# Fitting a minibinder to a DUF3127 protein

How do you cover greasy rings when charges lie right beside them? That is the problem posed by this site on a DUF3127 domain-containing protein from Flavobacteriaceae, where phenylalanines share strands and loops with lysines and aspartates.

Target sequence, possibly one domain of the full protein: MDITGKLHSVGETKTFDSGFQVQEFYLDLTRFNQMTGEKYSNHARFKIFNEKCNPDQYKVGDIIKVGFSINGKSFAKDDGSVGFAQDLVAYKIDFVREGINQPESQEPIEEDHDDLPF

Starting binder, 91 residues: GEEEELRERPNSLGYVLYMNARAGNVEELKREVREIAEEMVRKYPEGRRFLRNFVLAVVKGPFLEEYMADDKKDAIQEVKDYLLSLVEELQ

This is the structural model for those sequences.
């Protein structure tokens, strides 16, 4: 699966003595309704294992395309309810363009229009 | 190389431990770790040495404590004991 968004933040890589490595980074997927100015705040956290891809090559605010999988496990808790562990696992990052550093989110616009309801 | 490939697989030993430790499912952890460990030993000439070194680092370090819940100390020890026994079994 792929998603395009604005690089929000990049965490430090944690390395264990086994050689296992974990890093986090966030995309800002915030959208704005161009007719009303309403803000729909939205962020995605990605995990990177063993340096499979490298978000440190980009600047905060850049528009990037992230290739990822949804990985998760459900489990039965002691009280009979269901627990869940889930990650968005990034395996690829492509540069799309340098972002305009504005408070609003950016969208890739190939064809405009965007607030057309019908 | 071989060690790099063993670390970078989508179903690497480290990732399987990570996800199952977070889930807290010790029996599933044992099953999935065994599958990976048996494949490593069968498929790679240095698989036994890599498995042993990986397991020793996990058992001696804070990995399981980092990802398993604080109230699961018995489960953490059970996983450590299993990993050590698995290494001995597959030597």
């Amino acid at each position: 699966m792929d998603i395009t968004g604005k690089l929000h933040s990049v965490g430090e890589t944690k390395t264990f003595d086994s050689g296992f490595q974990v890093q986090e980074f966030y995309l800002d997927l915030t959208r704005f309704n161009q007719m009303t100015g309403e803000k729909y705040s939205n962020h995605a956290r990605f995990k990177i294992f063993n340096e499979k891809c490298n978000p440190d090559q980009y600047k905060v605010g850049d528009i990037i395309k992230v290739g990822f999988s949804i990985n998760g496990k459900s489990f039965a808790k002691d009280d009979g309810s269901v627990g869940f562990a889930q990650d968005l696992v990034a395996y690829k990052i492509d540069f799309v363009r340098e972002g305009i550093n504005q408070p609003e989110s950016q969208e890739p616009i190939e064809e405009d229009h965007d607030d057309l309801p019908f | 190389g071989e060690e790099e490939e063993l670390r970078e697989r989508p179903n690497s030993l480290g990732y399987v431990l990570y996800m199952n430790a977070r889930a807290g499912n010790v029996e599933e952890l044992k099953r999935e770790v065994r599958e990976i460990a048996e494949e490593m030993v069968r498929k790679y000439p240095e698989g036994r040495r890599f498995l042993r070194n990986f397991v020793l680092a996990v058992v001696k370090g804070p990995f399981l404590e980092e990802y398993m819940a604080d109230d699961k100390k018995d489960a953490i020890q059970e996983v450590k004991d299993y990993l050590l026994s698995l290494v001995e079994e597959l030597q």

Every structure and binding effect here is computed, not measured. Each trial alters the baseline, meaning the best design so far. Target residues are labelled as such, and all others belong to the binder.

## 1. What does isoleucine do at position 63?

The change is F63->I, in helix 4, where the phenylalanine packs against target F16 and F20.

Result: Predicted binding is much weaker, and no reliable pose emerges. The shorter, branched isoleucine may be unable to reach across both rings.

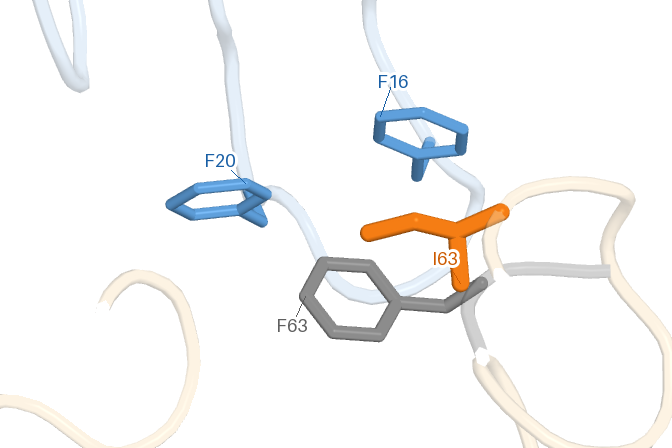
F63->I beside target F16 and F20, with the old side chain gray, the new one orange and target residues blue. In every panel, a dashed line is a polar contact in that particular model; the text follows the consensus of the predictions, so the two can differ.

## 2. How does arginine compare with tyrosine at 18?

Y18->R replaces a helix 1 residue that lies against target F20 and F49 and hydrogen-bonds to target K47 and D87.

Result: The design ranks far lower, with its placement uncertain. Arginine probably cannot reproduce the ring's packing, and it would bring positive charge near target K47.

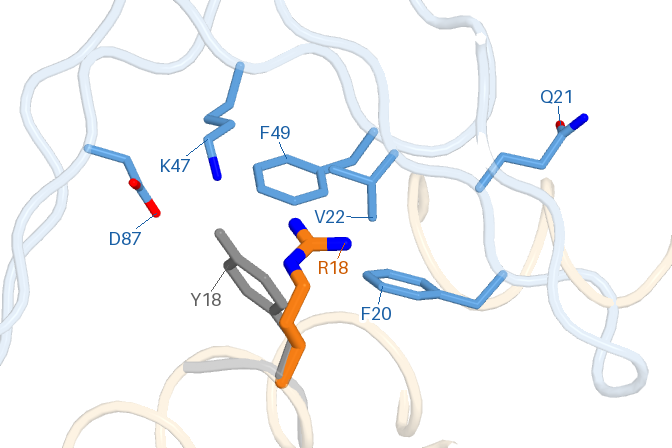
Y18->R laid onto the earlier pose, near target F20, K47, F49 and D87.

## 3. What if three helices change together?

Y18->K/A23->P/E28->D/F63->I alters both aromatics just discussed, along with A23, which touches target F75, and E28, which forms a salt bridge with target K73.

Result: Predicted affinity decreases sharply, leaving no trustworthy complex. F63->I does that alone, so we learn little about the other changes.

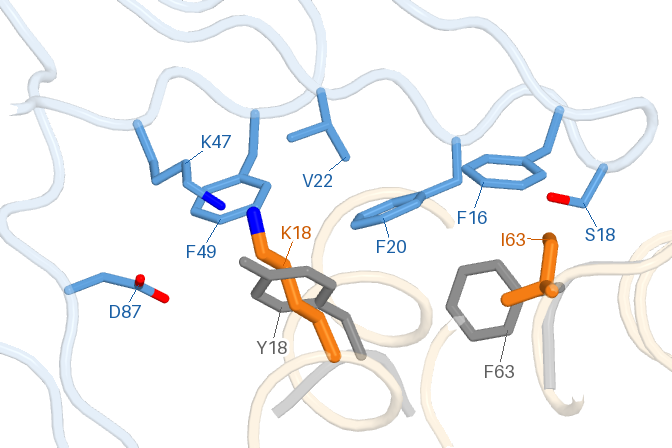
Y18->K and F63->I laid onto the earlier pose, near target F16, F20, K47 and F49.

## 4. What comes of three leucines and an aspartate?

In S12->L/R22->L/A23->D/Y67->L, S12 only grazes target N50. R22 pairs with target D87 and rests on target A85, close to the like charge of target K47. A23 meets target F75, and Y67 meets target F16.

Result: This variant ranks much lower and finds no convincing position. Losing a salt bridge and a ring, or putting charge beside target F75, could each contribute.

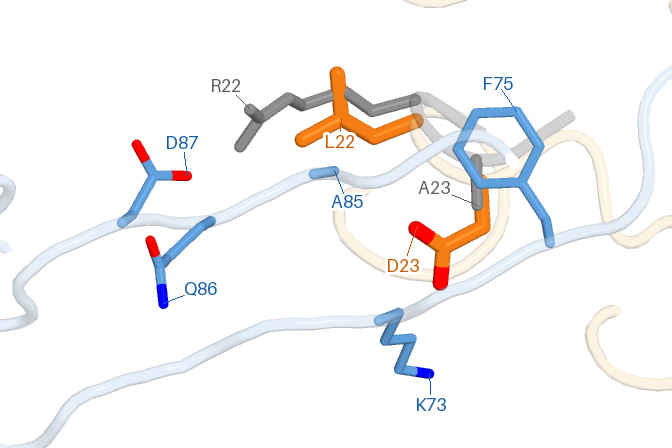
R22->L and A23->D near target F75, A85 and D87.

## 5. What does methionine do at position 63?

F63->M returns to the phenylalanine that covers target F16 and F20.

Result: Predicted binding is about the same, and the baseline stays. Methionine contacts both rings. Set beside the isoleucine result, this suggests that reach and shape matter more here than aromaticity.

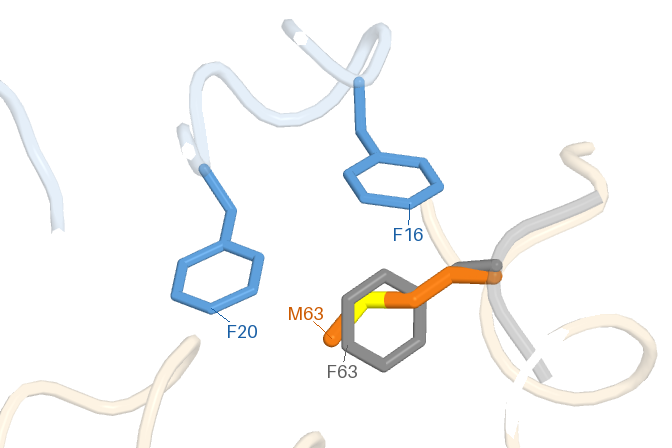
F63->M beside target F16 and F20.

## 6. How does the binder respond to replacing three alanines and an arginine?

The changes are R7->K/A21->G/A23->P/A57->G. R7 makes a backbone hydrogen bond with target N50, while A21 has no steady partner. A23 touches target F75, and A57 sits against target D17 and S18.

Result: A large decrease in predicted affinity follows, with no dependable pose. Glycine and proline tend to destabilize helices, a plausible cause, though no single change is isolated.

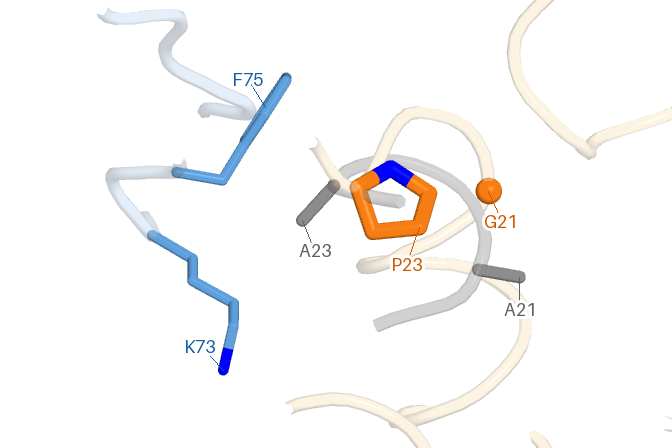
A23->P and A21->G near target K73 and F75.

## 7. What happens when position 19 turns polar?

M19->N replaces a helix 1 methionine that packs against target K73 and A85.

Result: Predicted binding is weaker. Asparagine still touches target K73 and adds a hydrogen bond to target N71, but it loses target A85, and neighboring N20 slips off target K73. The new bond apparently does not repay the lost packing.

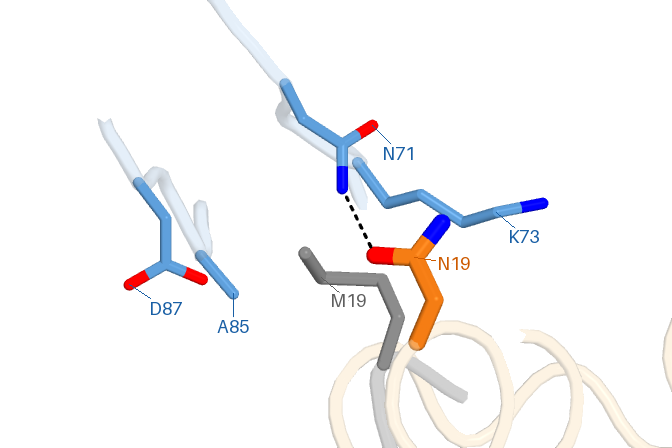
M19->N among target N71, K73 and A85.

## 8. What does reversing the charge at 28 do?

E28->K changes one of two helix 2 glutamates that form salt bridges with target K73.

Result: The design ranks far lower, and its pose can no longer be trusted. Attraction to the target lysine has likely become repulsion.

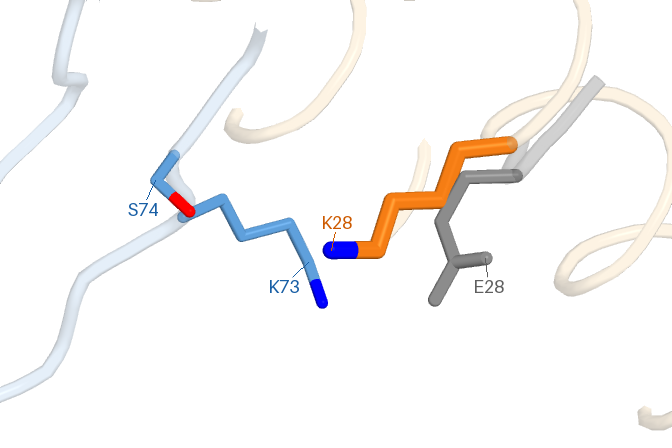
E28->K near target K73 and S74.

## 9. What if helix 4 is reworked along with position 11?

In N11->K/P62->D/F63->M/Y67->F, neither N11 nor P62 has a steady target contact. F63 covers target F16 and F20, and Y67 touches target F16.

Result: Predicted affinity increases, and all four changes enter the baseline. M63 keeps both rings, F67 now reaches both, and D62 brushes target F16. K11 has no steady contact in this model, and a salt bridge from K72 to target D78 disappears. Fuller coverage of the rings may explain the gain, but only F63->M has been tested alone, and it was neutral.

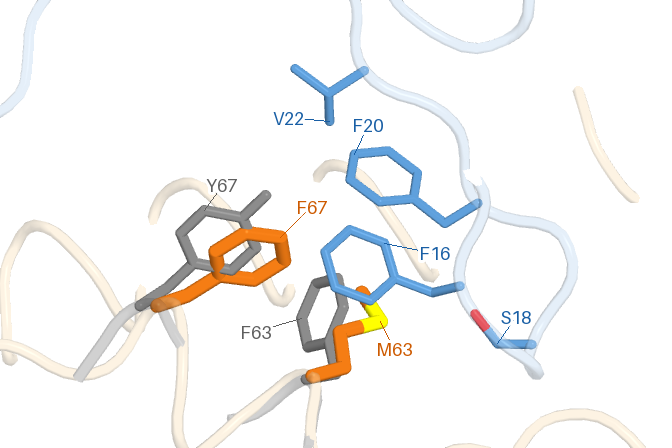
F63->M and Y67->F beside target F16 and F20.

## 10. How do changes along helix 1 combine with a longer acid at 62?

E8->N/Y15->M/R22->S/D62->E involves two well-connected residues. Y15 packs on target F49 and hydrogen-bonds to target N71, while R22 engages target A85 and D87. E8 has no steady partner, and D62 grazes target F16.

Result: Predicted binding is far weaker. M15 keeps the packing but not the hydrogen bond, S22 and E62 make no lasting contact, and M19 loses target A85. Added packing by Y18 and M19 seems insufficient, though the blame cannot be assigned to one change.

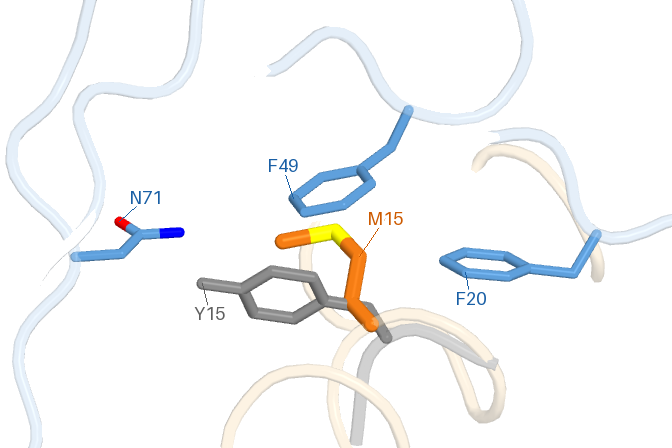
Y15->M near target F20, F49 and N71.

## 11. Which charge suits position 22?

R22->E reverses a residue that pairs with target D87 and packs on target A85, but also sits near the positive target K47.

Result: The variant ranks much lower. Glutamate does form a salt bridge with target K47, but it faces the negative target D87 and loses target A85. Arginine's combination of acid pairing and packing appears to be worth more.

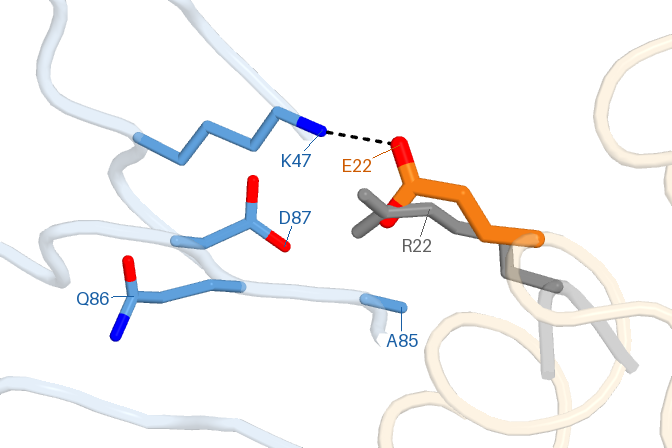
R22->E near target K47, A85 and D87.

## 12. What does a hydroxyl do at position 54?

F54->Y adds one to a helix 3 ring that rests against target S18.

Result: Predicted affinity decreases. Tyrosine keeps the same contact, and Y18 even gains a hydrogen bond to target D87 relative to the baseline, so the contacts do not explain the decline.

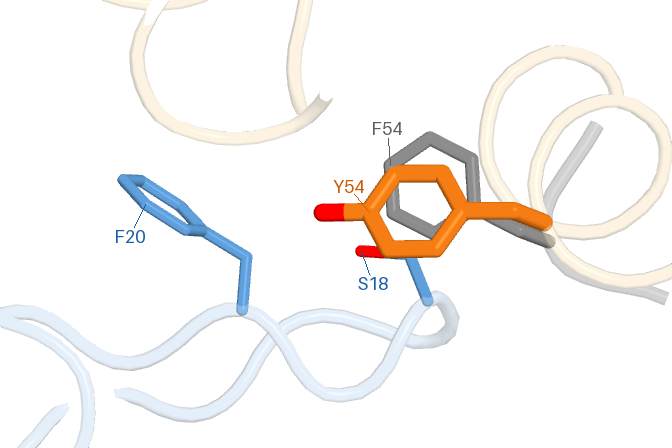
F54->Y near target S18 and F20.

## 13. How does histidine fare at position 58?

V58->H enlarges a helix 3 residue that only skims target S18.

Result: Predicted binding is much weaker, although histidine both packs against target S18 and hydrogen-bonds to it. The contacts offer no explanation, but a bulkier polar ring might disturb the binder's own packing.

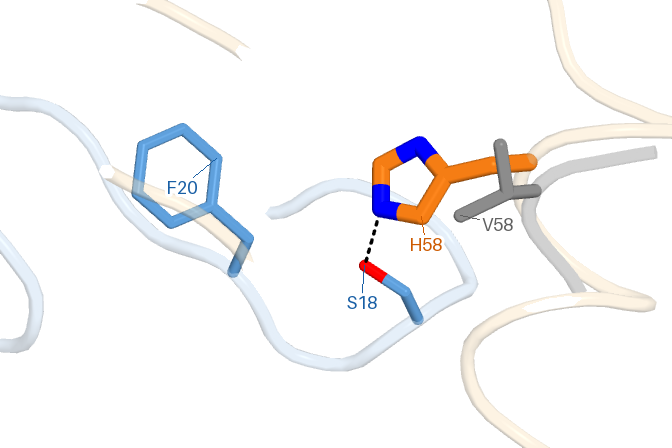
V58->H near target S18 and F20.

## 14. How does glutamate compare with tyrosine at 15?

Y15->E replaces the residue that lies against target F49 and hydrogen-bonds to target N71.

Result: The design ranks lower. Glutamate keeps both contacts, but a charged chain is probably a poorer cover for target F49 than a ring. Elsewhere, N20 loses target K73, and D71 comes near the like charge of target D78.

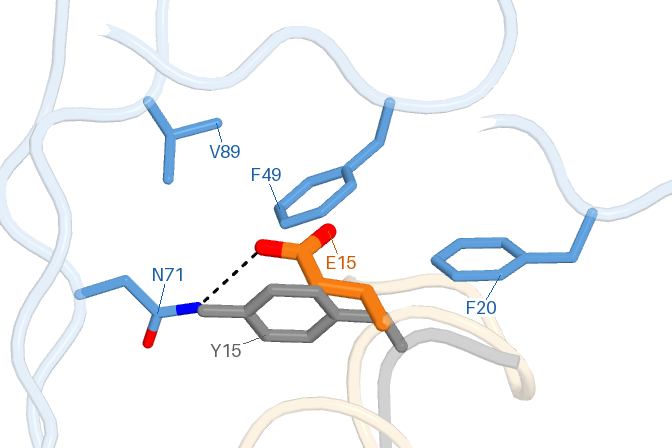
Y15->E near target F20, F49 and N71.

## 15. What does glycine do at position 62?

D62->G removes a helix 4 side chain that makes only glancing contact with target F16.

Result: Predicted affinity decreases, and that contact vanishes. With so little lost at the interface, a more flexible backbone may be the larger cost.

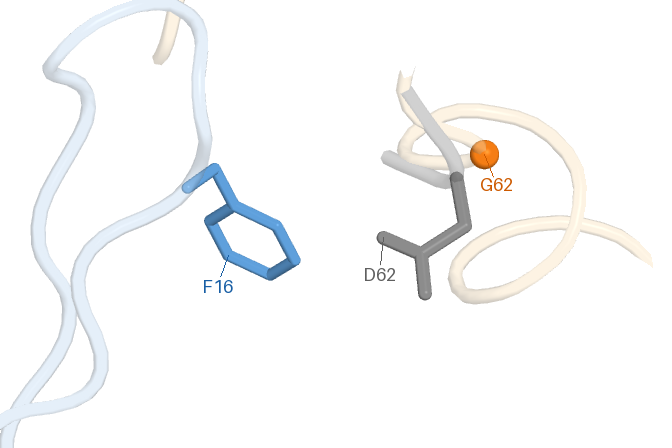
D62->G near target F16.

## 16. What does a ring do at position 9?

R9->F swaps charge for an aromatic group at a helix 1 position with no steady target contact.

Result: Predicted binding is stronger, and F9 joins the baseline. It has no steady target contact either, so the interface does not account for the gain. An effect on the binder's own fold is possible.

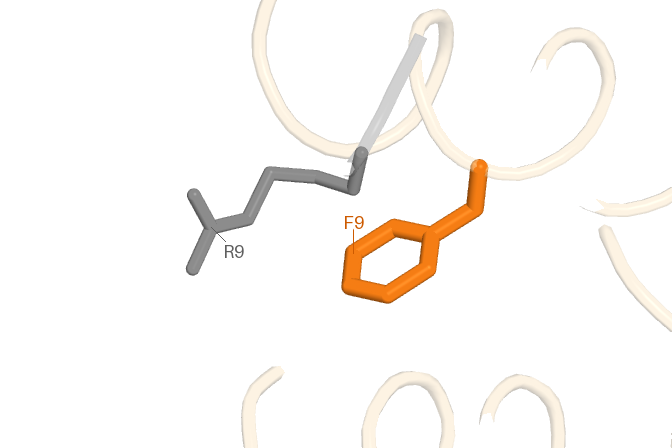
R9->F with the old binder laid onto the new pose and no target residue close enough to draw.

## 17. What comes of two leucines and two tyrosines?

The changes are K11->L/R22->L/A23->Y/A57->Y. In the current baseline, K11 touches target N50, R22 engages target A85 and D87, A23 meets target F84, and A57 rests on target D17 and S18.

Result: This design ranks far lower, with no credible docked arrangement. Tyrosines may crowd spaces that suit alanine, and the arginine's salt bridge is also removed. These effects cannot be separated.

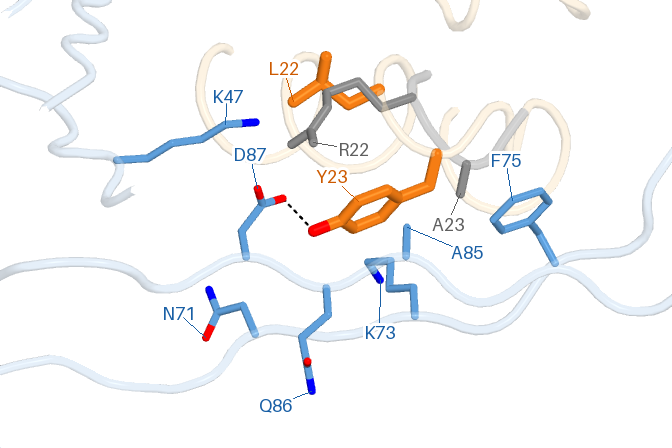
A23->Y and R22->L near target F75, A85 and D87.

## 18. What happens when the charges are redistributed?

K11->R/R22->S/G24->R/E32->A alters K11, which touches target N50, and G24, a loop residue that brushes target F75. It also replaces R22 and E32, the salt-bridge partners of target D87 and K73 respectively.

Result: Predicted affinity decreases greatly. R11 keeps target N50 and adds a backbone hydrogen bond to it, but S22, R24 and A32 have no steady partners. M19 also loses target A85, and D71 loses its salt bridge to target K77. The missing charge pairs are a likely, though not isolated, cause.

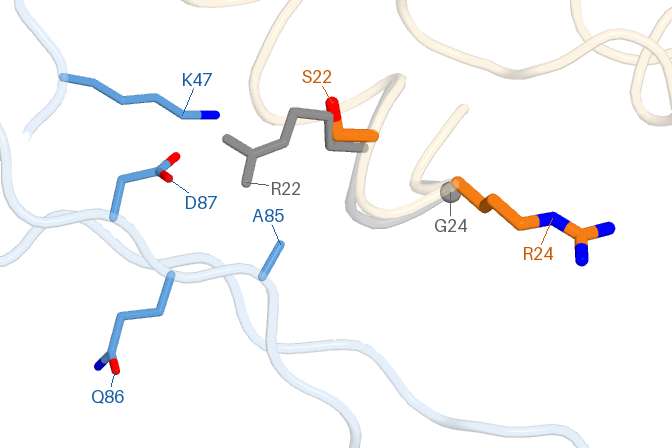
R22->S and G24->R near target K47, A85 and D87.

## 19. What does phenylalanine do at position 51?

L51->F enlarges a helix 3 residue that has no steady contact with the target.

Result: The ranking is essentially unchanged, so L51 stays. Phenylalanine makes no lasting target contact either, and the fold seems to accommodate both residues.

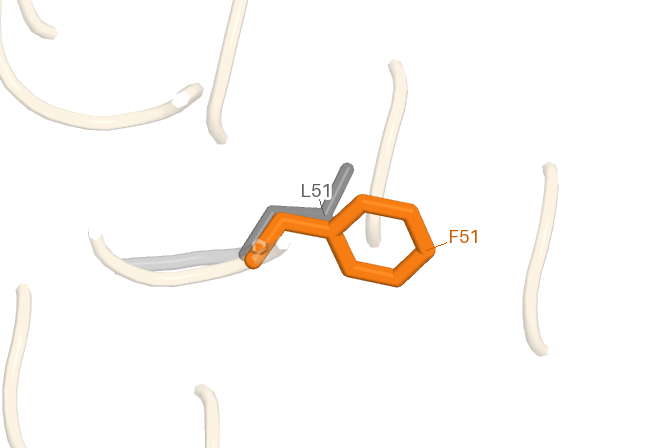
L51->F, with no target residue close enough to draw.

## What this target asks of a binder

The best design comes from trial 16 and carries R9->F/N11->K/P62->D/F63->M/Y67->F. It ranks far higher than the start, and its interface is predicted with confidence.

Final binder: GEEEELREFPKSLGYVLYMNARAGNVEELKREVREIAEEMVRKYPEGRRFLRNFVLAVVKGDMLEEFMADDKKDAIQEVKDYLLSLVEELQ

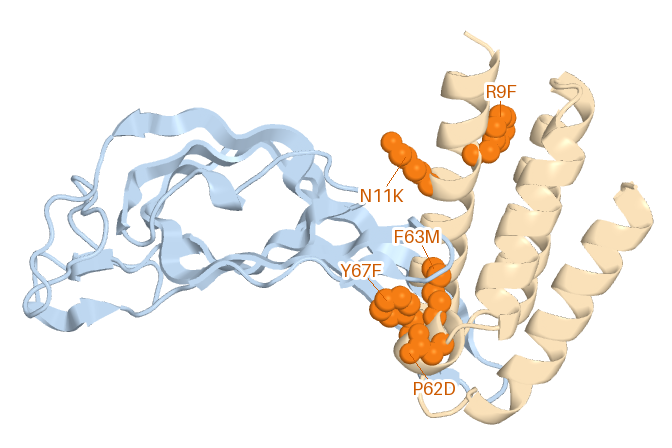
The final complex, with the target pale blue, the binder pale orange and side chains that differ from the start as orange spheres.

The predictions favor broad nonpolar cover for the target's rings. Tyrosines at 15 and 18 lie against target F49, with Y18 also on target F20, and both add hydrogen bonds. Position 63 suits methionine or phenylalanine over target F16 and F20, with F67 alongside. At 19, methionine's packing on target K73 and A85 is preferred to asparagine's hydrogen bond.

They also favor specific charge pairs: arginine at 22 for target D87, and glutamate at 28 for target K73. E32 shares that lysine, and E66 pairs with target K14, though neither is tested alone. Near target S18, the preference is for F54 and V58. Alanines at 23 and 57 seem prudent, but that evidence comes only from combined changes. F9 helps without a steady target contact.

The changes to avoid, by these predictions, are charge reversals at 22 and 28, charged replacements for the two tyrosines, isoleucine at 63, glycine at 62, and more polar side chains at 54 and 58. A new hydrogen bond or salt bridge is not enough by itself, since several variants gain one and still rank lower.